Target, a putative quinol monooxygenase from Streptosporangiales: MLIVIGTGRPLPERREEFLRAAQAMAEATRGDAGCLSYGFLGSIDDDTVVSLEVWTDRAALDAHLEHPHTRDFLSHAARLTDGTSDLAVYDAHRTDHPAQSADAG

Starting nanobody, with residues numbered sequentially along each chain: QVQLVESGGGLVQAGGSLRLSCAASGSLSGYYILGWYRQAPGKQRELVAAIIMDVVTIYADSVKGRFTLSRDNAKNTVYLQMNSLKPEDTAVYYCNVSRGSPYWGQGTQVTVSS

Folding the sequences together gives this model.
Amino acid sequence: MLIVIGTGRPLPERREEFLRAAQAMAEATRGDAGCLSYGFLGSIDDDTVVSLEVWTDRAALDAHLEHPHTRDFLSHAARLTDGTSDLAVYDAHRTDHPAQSADAG
Amino acid sequence: QVQLVESGGGLVQAGGSLRLSCAASGSLSGYYILGWYRQAPGKQRELVAAIIMDVVTIYADSVKGRFTLSRDNAKNTVYLQMNSLKPEDTAVYYCNVSRGSPYWGQGTQVTVSS
Repeated sequence: MLIVIGTGRPLPERREEFLRAAQAMAEATRGDAGCLSYGFLGSIDDDTVVSLEVWTDRAALDAHLEHPHTRDFLSHAARLTDGTSDLAVYDAHRTDHPAQSADAG
Repeated sequence: QVQLVESGGGLVQAGGSLRLSCAASGSLSGYYILGWYRQAPGKQRELVAAIIMDVVTIYADSVKGRFTLSRDNAKNTVYLQMNSLKPEDTAVYYCNVSRGSPYWGQGTQVTVSS
């Protein structure tokens, strides 16, 4: 299971346009194979917008990145931000009860 | 923490070409975003080109067809080939890489004379 955290800071005058594009992206992405969760969040502390994504595996994430809606959004969003974009990908597993521990993986 | 050193900037006449290089102090294979940004005097910094997760390369509309982003993993270097340069391409160009935090070079000046 992969967790993806993306961040970007929309230009103030383009923030509404960015949020509309992000909403459309999230709606489209939830239909992608292997998408377990996908959404955008606003930072309380500043103008940063955060994507929080959960994928079954790397193959699902890679296929998502090749979808036309993803390519279109990434190109569009890049023009609407001030260049502080970031991305991180984590291997993850859900922690179970103490009596049933999973292998690190 | 990776260090980035840009080179290849300078003065060129309109219609000319430059190739910018960004040499990283370590491997770039773990970075999710590799790219170039620019900032002209009195303007906000803007994206020029980026490679995202080795899958998608994006370009600003103003540079499509004229600029080409590439990388050489063996040399830990990102390149920006700039052709058909225009005076409006005059800016400080910054290399940027990201993997959970963005890292920036100090920039290289590109000046395009008419």

All structures and binding effects here come from computation, not measurement.

## Y32N and S98R

Is the Y32N/S98R mutant going to bind the target worse?

Prediction: Yes, much worse. In the parent, the starting nanobody, CDR1 Tyr32 lies along the target strand from Leu87 to Val89 and hydrogen-bonds to the Val89 backbone. CDR3 Ser98 hydrogen-bonds to the target's Asp86. The mutant cannot be placed reliably, and either substitution could be responsible.

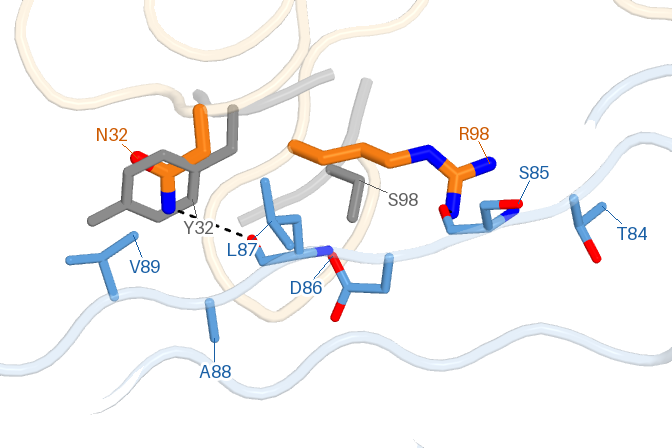
Y32N and S98R near target residues Thr84 to Val89, with old side chains gray, new ones orange and target residues blue. Here and below, any dashes link polar atoms that lie close in one sampled model; a bond that most other predictions lack is treated as absent in the text.

## Y32N

Does Y32N alone show enhanced affinity over the parent?

Prediction: No, comparable. Asn32 gives up the tyrosine's contacts but hydrogen-bonds to the target's Leu87 backbone, while the binder's Gly100 loses its own bond there. A small amide suits exposed strand backbone, so the gains and losses may cancel. The parent stays.

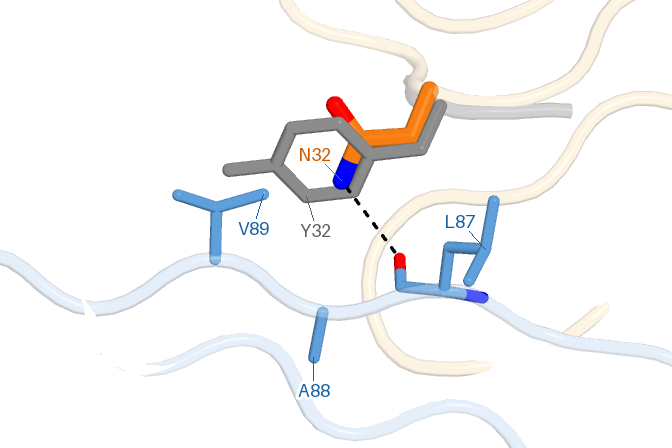
Y32N beside target Leu87, Ala88 and Val89.

## S98R

What is the effect of S98R alone on affinity?

Prediction: Affinity decreases sharply. Arginine might seem a natural partner for the target's Asp86, but replacing the serine bonded to it leaves no dependable model of the complex. In this parent the longer side chain may be hard to accommodate, and S98R is enough to account for the earlier double mutant's decline.

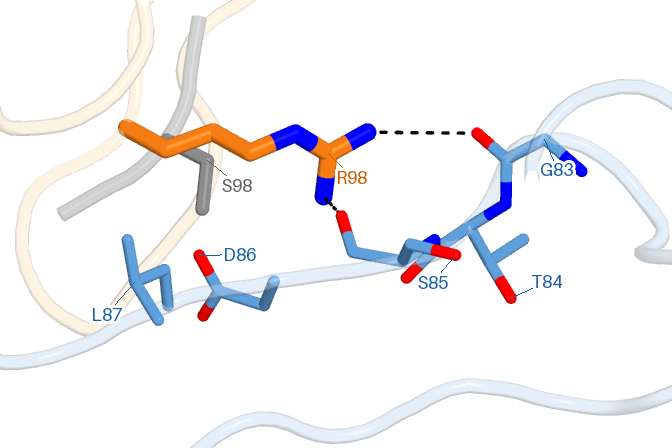
S98R beside target residues Gly83 to Leu87.

## Y32N and M53L

Would ordering Y32N/M53L give me a better binder than I have now?

Prediction: No, an equivalent one. CDR2 Met53 sits against a hydrophobic patch formed by the target's Leu61, Leu65, Leu87 and Val89. Leu53, also nonpolar, keeps these contacts and adds a backbone hydrogen bond to target Arg58. Asn32 again bonds to the Leu87 backbone as the binder's Gly100 lets go. Neither substitution is kept.

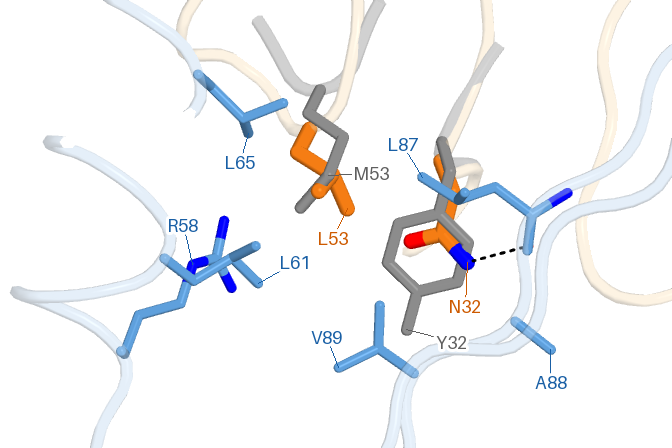
Y32N and M53L with target Arg58, Leu61, Leu65, Leu87 and Val89.

## S101L and P102E

Is the S101L/P102E mutant going to bind worse?

Prediction: Yes, far worse. In CDR3, Ser101 bonds through its backbone to target Asp86, and Pro102 only grazes target Ser85 and Asp86. The mutant has no reliable binding position. Glutamate could repel the aspartate, or the loop could change shape, but the two substitutions cannot be separated.

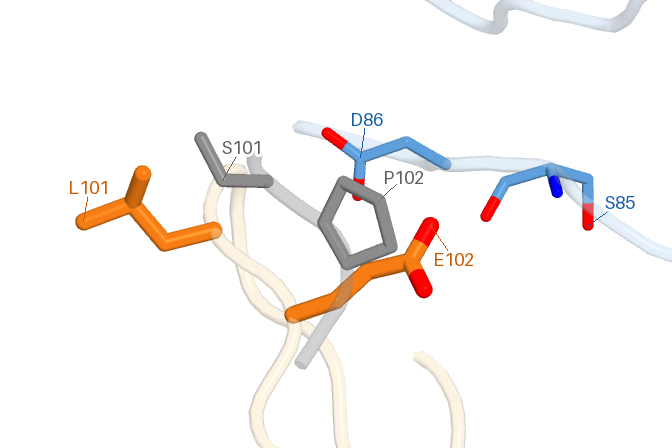
S101L and P102E near target Ser85 and Asp86.

## M53L

Does M53L alone show enhanced affinity over the parent?

Prediction: No, comparable. Leu53 keeps the target's Leu61, Leu65 and Leu87 and bonds through its backbone to Arg58. It loses Val89, and the binder's Ser98 rests less closely on target Asp86. The patch appears to accept either medium-sized hydrophobic residue, and the parent is unchanged.

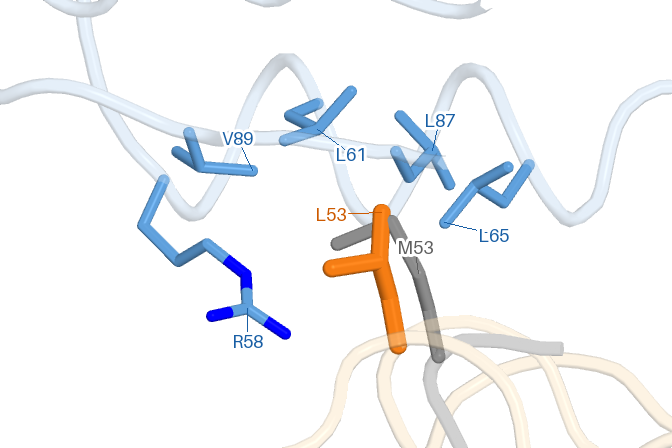
M53L among target Arg58, Leu61, Leu65, Leu87 and Val89.

## S98F and S101K

What is the effect of S98F/S101K on affinity?

Prediction: Affinity decreases greatly. Both CDR3 serines hydrogen-bond to target Asp86 in the parent, and the mutant yields no trustworthy complex. Phenylalanine cannot replace the Ser98 hydroxyl, and lysine's positive charge apparently does not compensate, though each one's share is unknown.

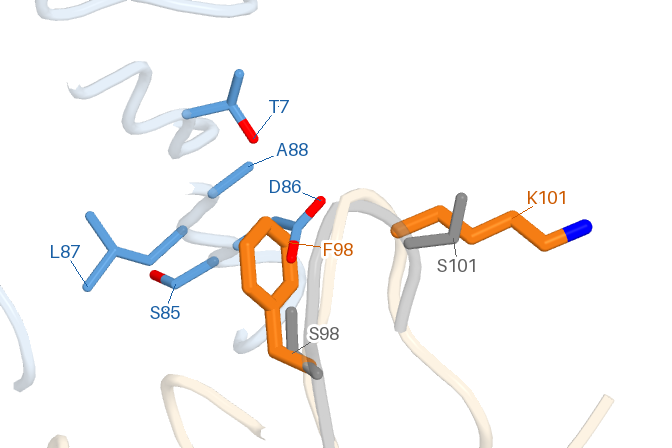
S98F and S101K laid onto the parent's pose, near target residues Ser85 to Ala88.

## S101P

Would ordering S101P give me a better binder?

Prediction: No, a worse one. The binder's Ser101 reaches target Asp86 through its backbone, and proline has no backbone NH to donate and restricts the loop's shape. Either effect could explain the loss, although the mutant's placement is too uncertain to tell.

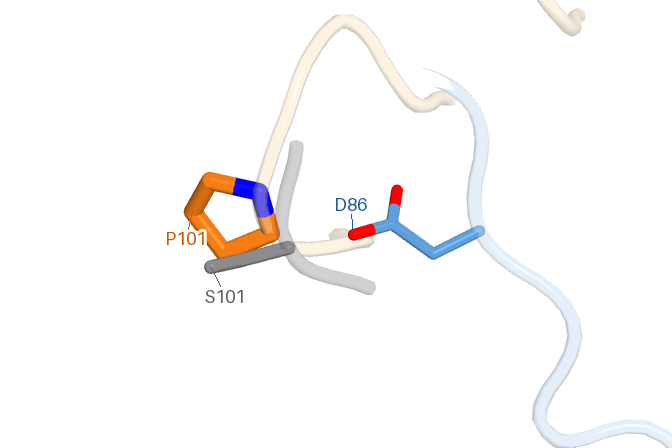
S101P next to target Asp86.

## I52Y and S98R

Is the I52Y/S98R mutant going to bind worse?

Prediction: No, better. CDR2 Tyr52 rests on the target's helical Leu74, as isoleucine did. Arg98 trades the serine's bond to target Asp86 for hydrogen bonds to the Gly83 and Ser85 backbone and the Ser85 side chain, a good use of a long donor facing an exposed loop. The binder's Thr57 gains a backbone bond to target Arg71, while its Gly100 loses the bond to Leu87 and its Ser101 the bond to Asp86.

Since S98R alone is predicted to be harmful, Tyr52 may seat the nanobody so that arginine fits. I52Y is never tested alone. This pair becomes the parent.

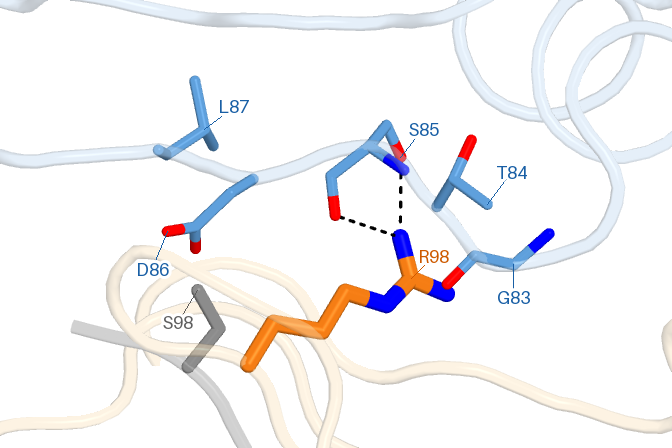
S98R with target residues Gly83 to Leu87.

## Y52F and I58S

Does Y52F/I58S show enhanced affinity over the parent?

Prediction: No, greatly diminished. In CDR2, Tyr52 touches target Leu74, and Ile58 covers Leu74 and Ser75. The mutant drops a hydroxyl at one position and a hydrophobic side chain at the other, and no convincing complex forms. Uncovering the helix is a plausible cause, but the hydroxyl may matter too.

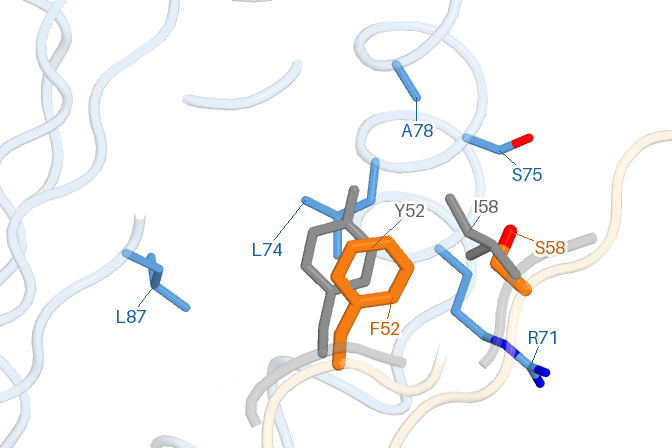
Y52F and I58S near target Arg71, Leu74, Ser75 and Ala78.

## Y32N with the current parent

What is the effect of Y32N on affinity, now that Tyr52 and Arg98 are present?

Prediction: Affinity increases. Asn32 again exchanges the tyrosine's contacts for a hydrogen bond to the target's Leu87 backbone. This time the binder's Gly100 has already lost its bond there, so the asparagine may fill a vacancy instead of displacing a partner. Y32N is carried forward.

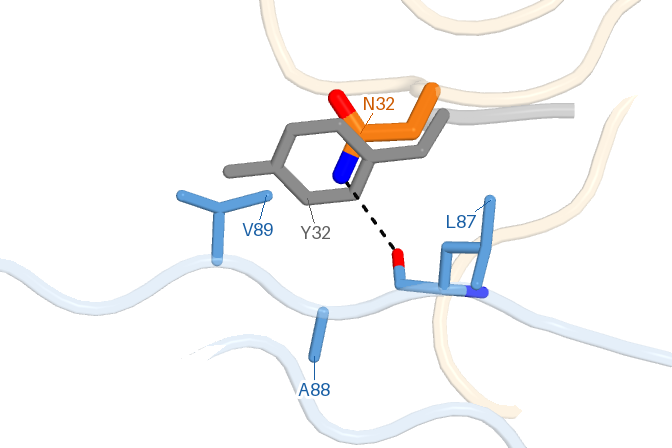
Y32N alongside target residues Leu87 to Val89.

## N32D and G100N

Would ordering N32D/G100N give me a better binder?

Prediction: No, a far worse one. The binder's Asn32 bonds to the target's Leu87 backbone, and the backbone of its Gly100 bonds to Asp86. The mutant cannot be positioned with confidence. Aspartate loses the amide donor and brings negative charge near Asp86, while replacing glycine may crowd CDR3. Either could be the cause.

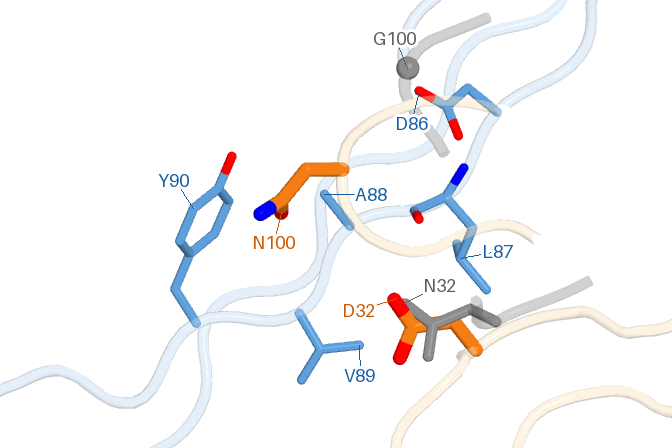
N32D and G100N near target residues Asp86 to Tyr90.

## I33Y and M53W

Is the I33Y/M53W mutant going to bind worse?

Prediction: Yes, much worse. CDR1 Ile33 lies against target Asp86 and Leu87, and the binder's Met53 fills the neighbouring hydrophobic patch. Two large aromatic rings may overfill this region, but without a reliable model neither can be singled out.

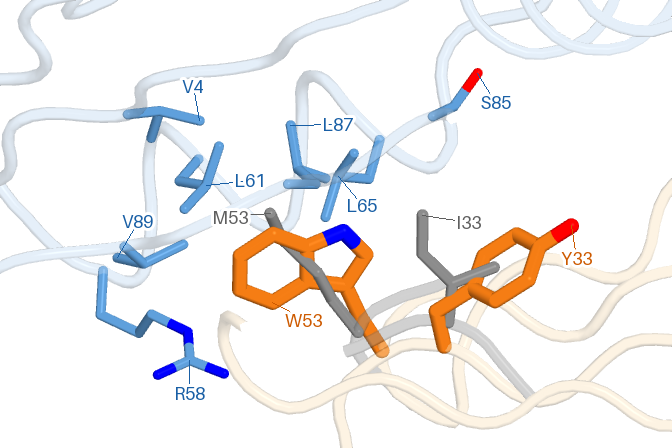
I33Y and M53W among target Leu61, Leu65, Ser85, Leu87 and Val89.

## P102Y

Does P102Y show enhanced affinity over the parent?

Prediction: No, strongly diminished. CDR3 Pro102 only brushes target Gly83 and Thr84. Tyr102 makes firmer contact with Thr84, and the binder's Asn32 gains contact with target Leu87, so the contacts do not explain the drop. Proline may be holding CDR3 in a useful shape.

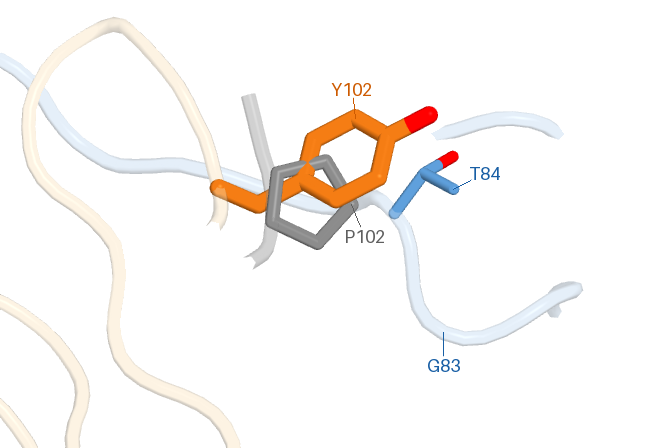
P102Y beside target Gly83 and Thr84.

## G30D and M53L

What is the effect of G30D/M53L on affinity?

Prediction: Affinity increases. CDR1 position 30 makes no lasting target contact as glycine or aspartate. Leu53 keeps target Leu65, Leu87 and Val89 but loses Leu61. Elsewhere, the binder's Asn32 adds a hydrogen bond to target Asp86 and contact with Leu87, and its Pro102 settles against Thr84.

The benefit may come from a slight resettling of the loops. M53L is neutral in the starting nanobody, but neither substitution is tested alone in this parent, so neither gets sole credit. Both are kept.

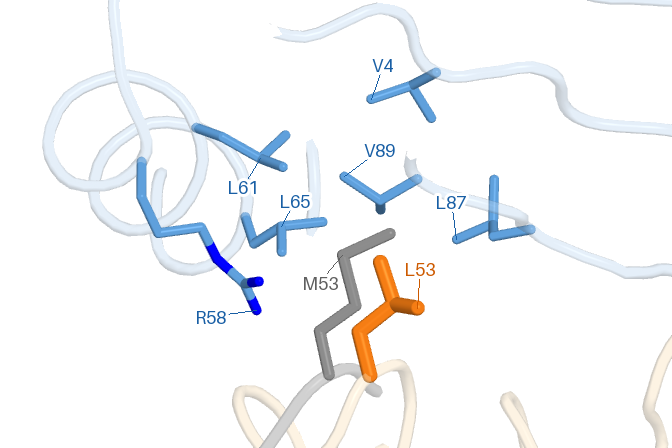
M53L with target Leu61, Leu65, Leu87 and Val89.

## L53W and V55T

Would ordering L53W/V55T give me a better binder?

Prediction: No, a much worse one. The binder's Leu53 occupies the hydrophobic patch, and its CDR2 neighbour Val55 leans on the target helix at Asp62, Leu65 and Glu66. No dependable complex emerges. Both mutants carrying Trp53 fare badly, which suggests crowding, though threonine's polarity beside Leu65 could also contribute.

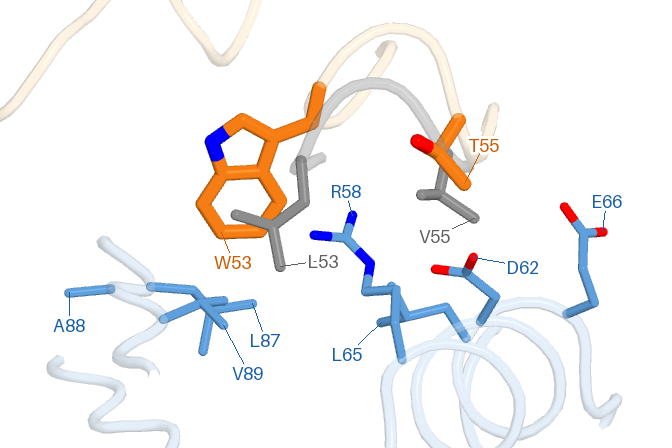
L53W and V55T near target Asp62, Leu65, Glu66, Leu87 and Val89.

## I58V and G100L

Is the I58V/G100L mutant going to bind worse?

Prediction: Yes, far worse. The binder's Ile58 spans target Arg71, Leu74 and Ser75, and its Gly100 bonds through the backbone to Asp86. Valine offers less surface to the helix, and leucine may not fit where glycine does. The mutant's placement is uncertain, and the cause is unresolved.

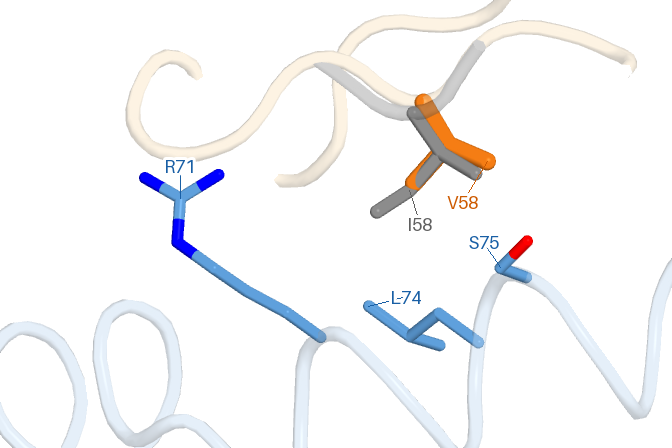
I58V beside target Arg71, Leu74 and Ser75.

## What the predictions favor

The best design carries G30D, Y32N, I52Y, M53L and S98R. It is predicted to bind far better than the starting nanobody, with moderate confidence in the modelled interface.

Final sequence: QVQLVESGGGLVQAGGSLRLSCAASGSLSDYNILGWYRQAPGKQRELVAAIYLDVVTIYADSVKGRFTLSRDNAKNTVYLQMNSLKPEDTAVYYCNVRRGSPYWGQGTQVTVSS

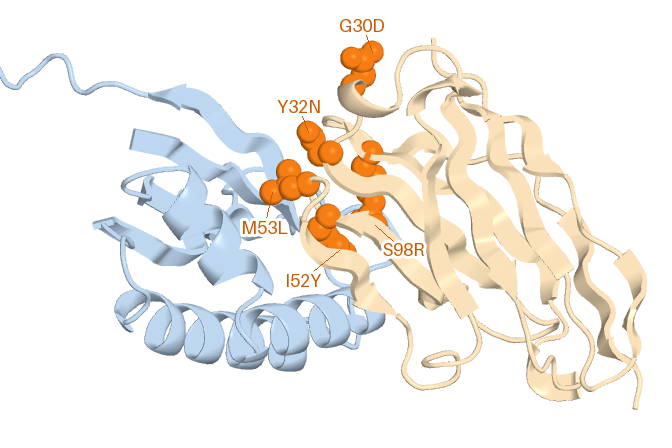
The final complex, with the target pale blue, the binder pale orange and side chains that differ from the start as orange spheres.

Along the target's loop and strand, from Asp82 to Leu87, the predictions favor hydrogen-bonding partners. The binder's Asn32 engages Asp86 and the Leu87 backbone, Arg98 engages Ser85, and the Gly100 backbone engages Asp86. From the framework, Tyr37 bonds to the target's Gly83 backbone and Arg45 forms a salt bridge with Asp82. Context matters: Arg98 is favored only alongside Tyr52, and Asn32 helps only once both are present.

Against the helices and hydrophobic patch, the predictions favor largely nonpolar side chains. These are leucine or methionine at binder position 53, facing target Leu65, Leu87 and Val89, then Val55 on Leu65, and Tyr52 and Ile58 on Leu74.

The predictions disfavor proline at binder position 101 and tyrosine in place of Pro102. They also caution against tryptophan at 53, shortening Ile58, replacing Gly100 and putting acidic residues near the target's Asp86, although that evidence comes only from double mutants.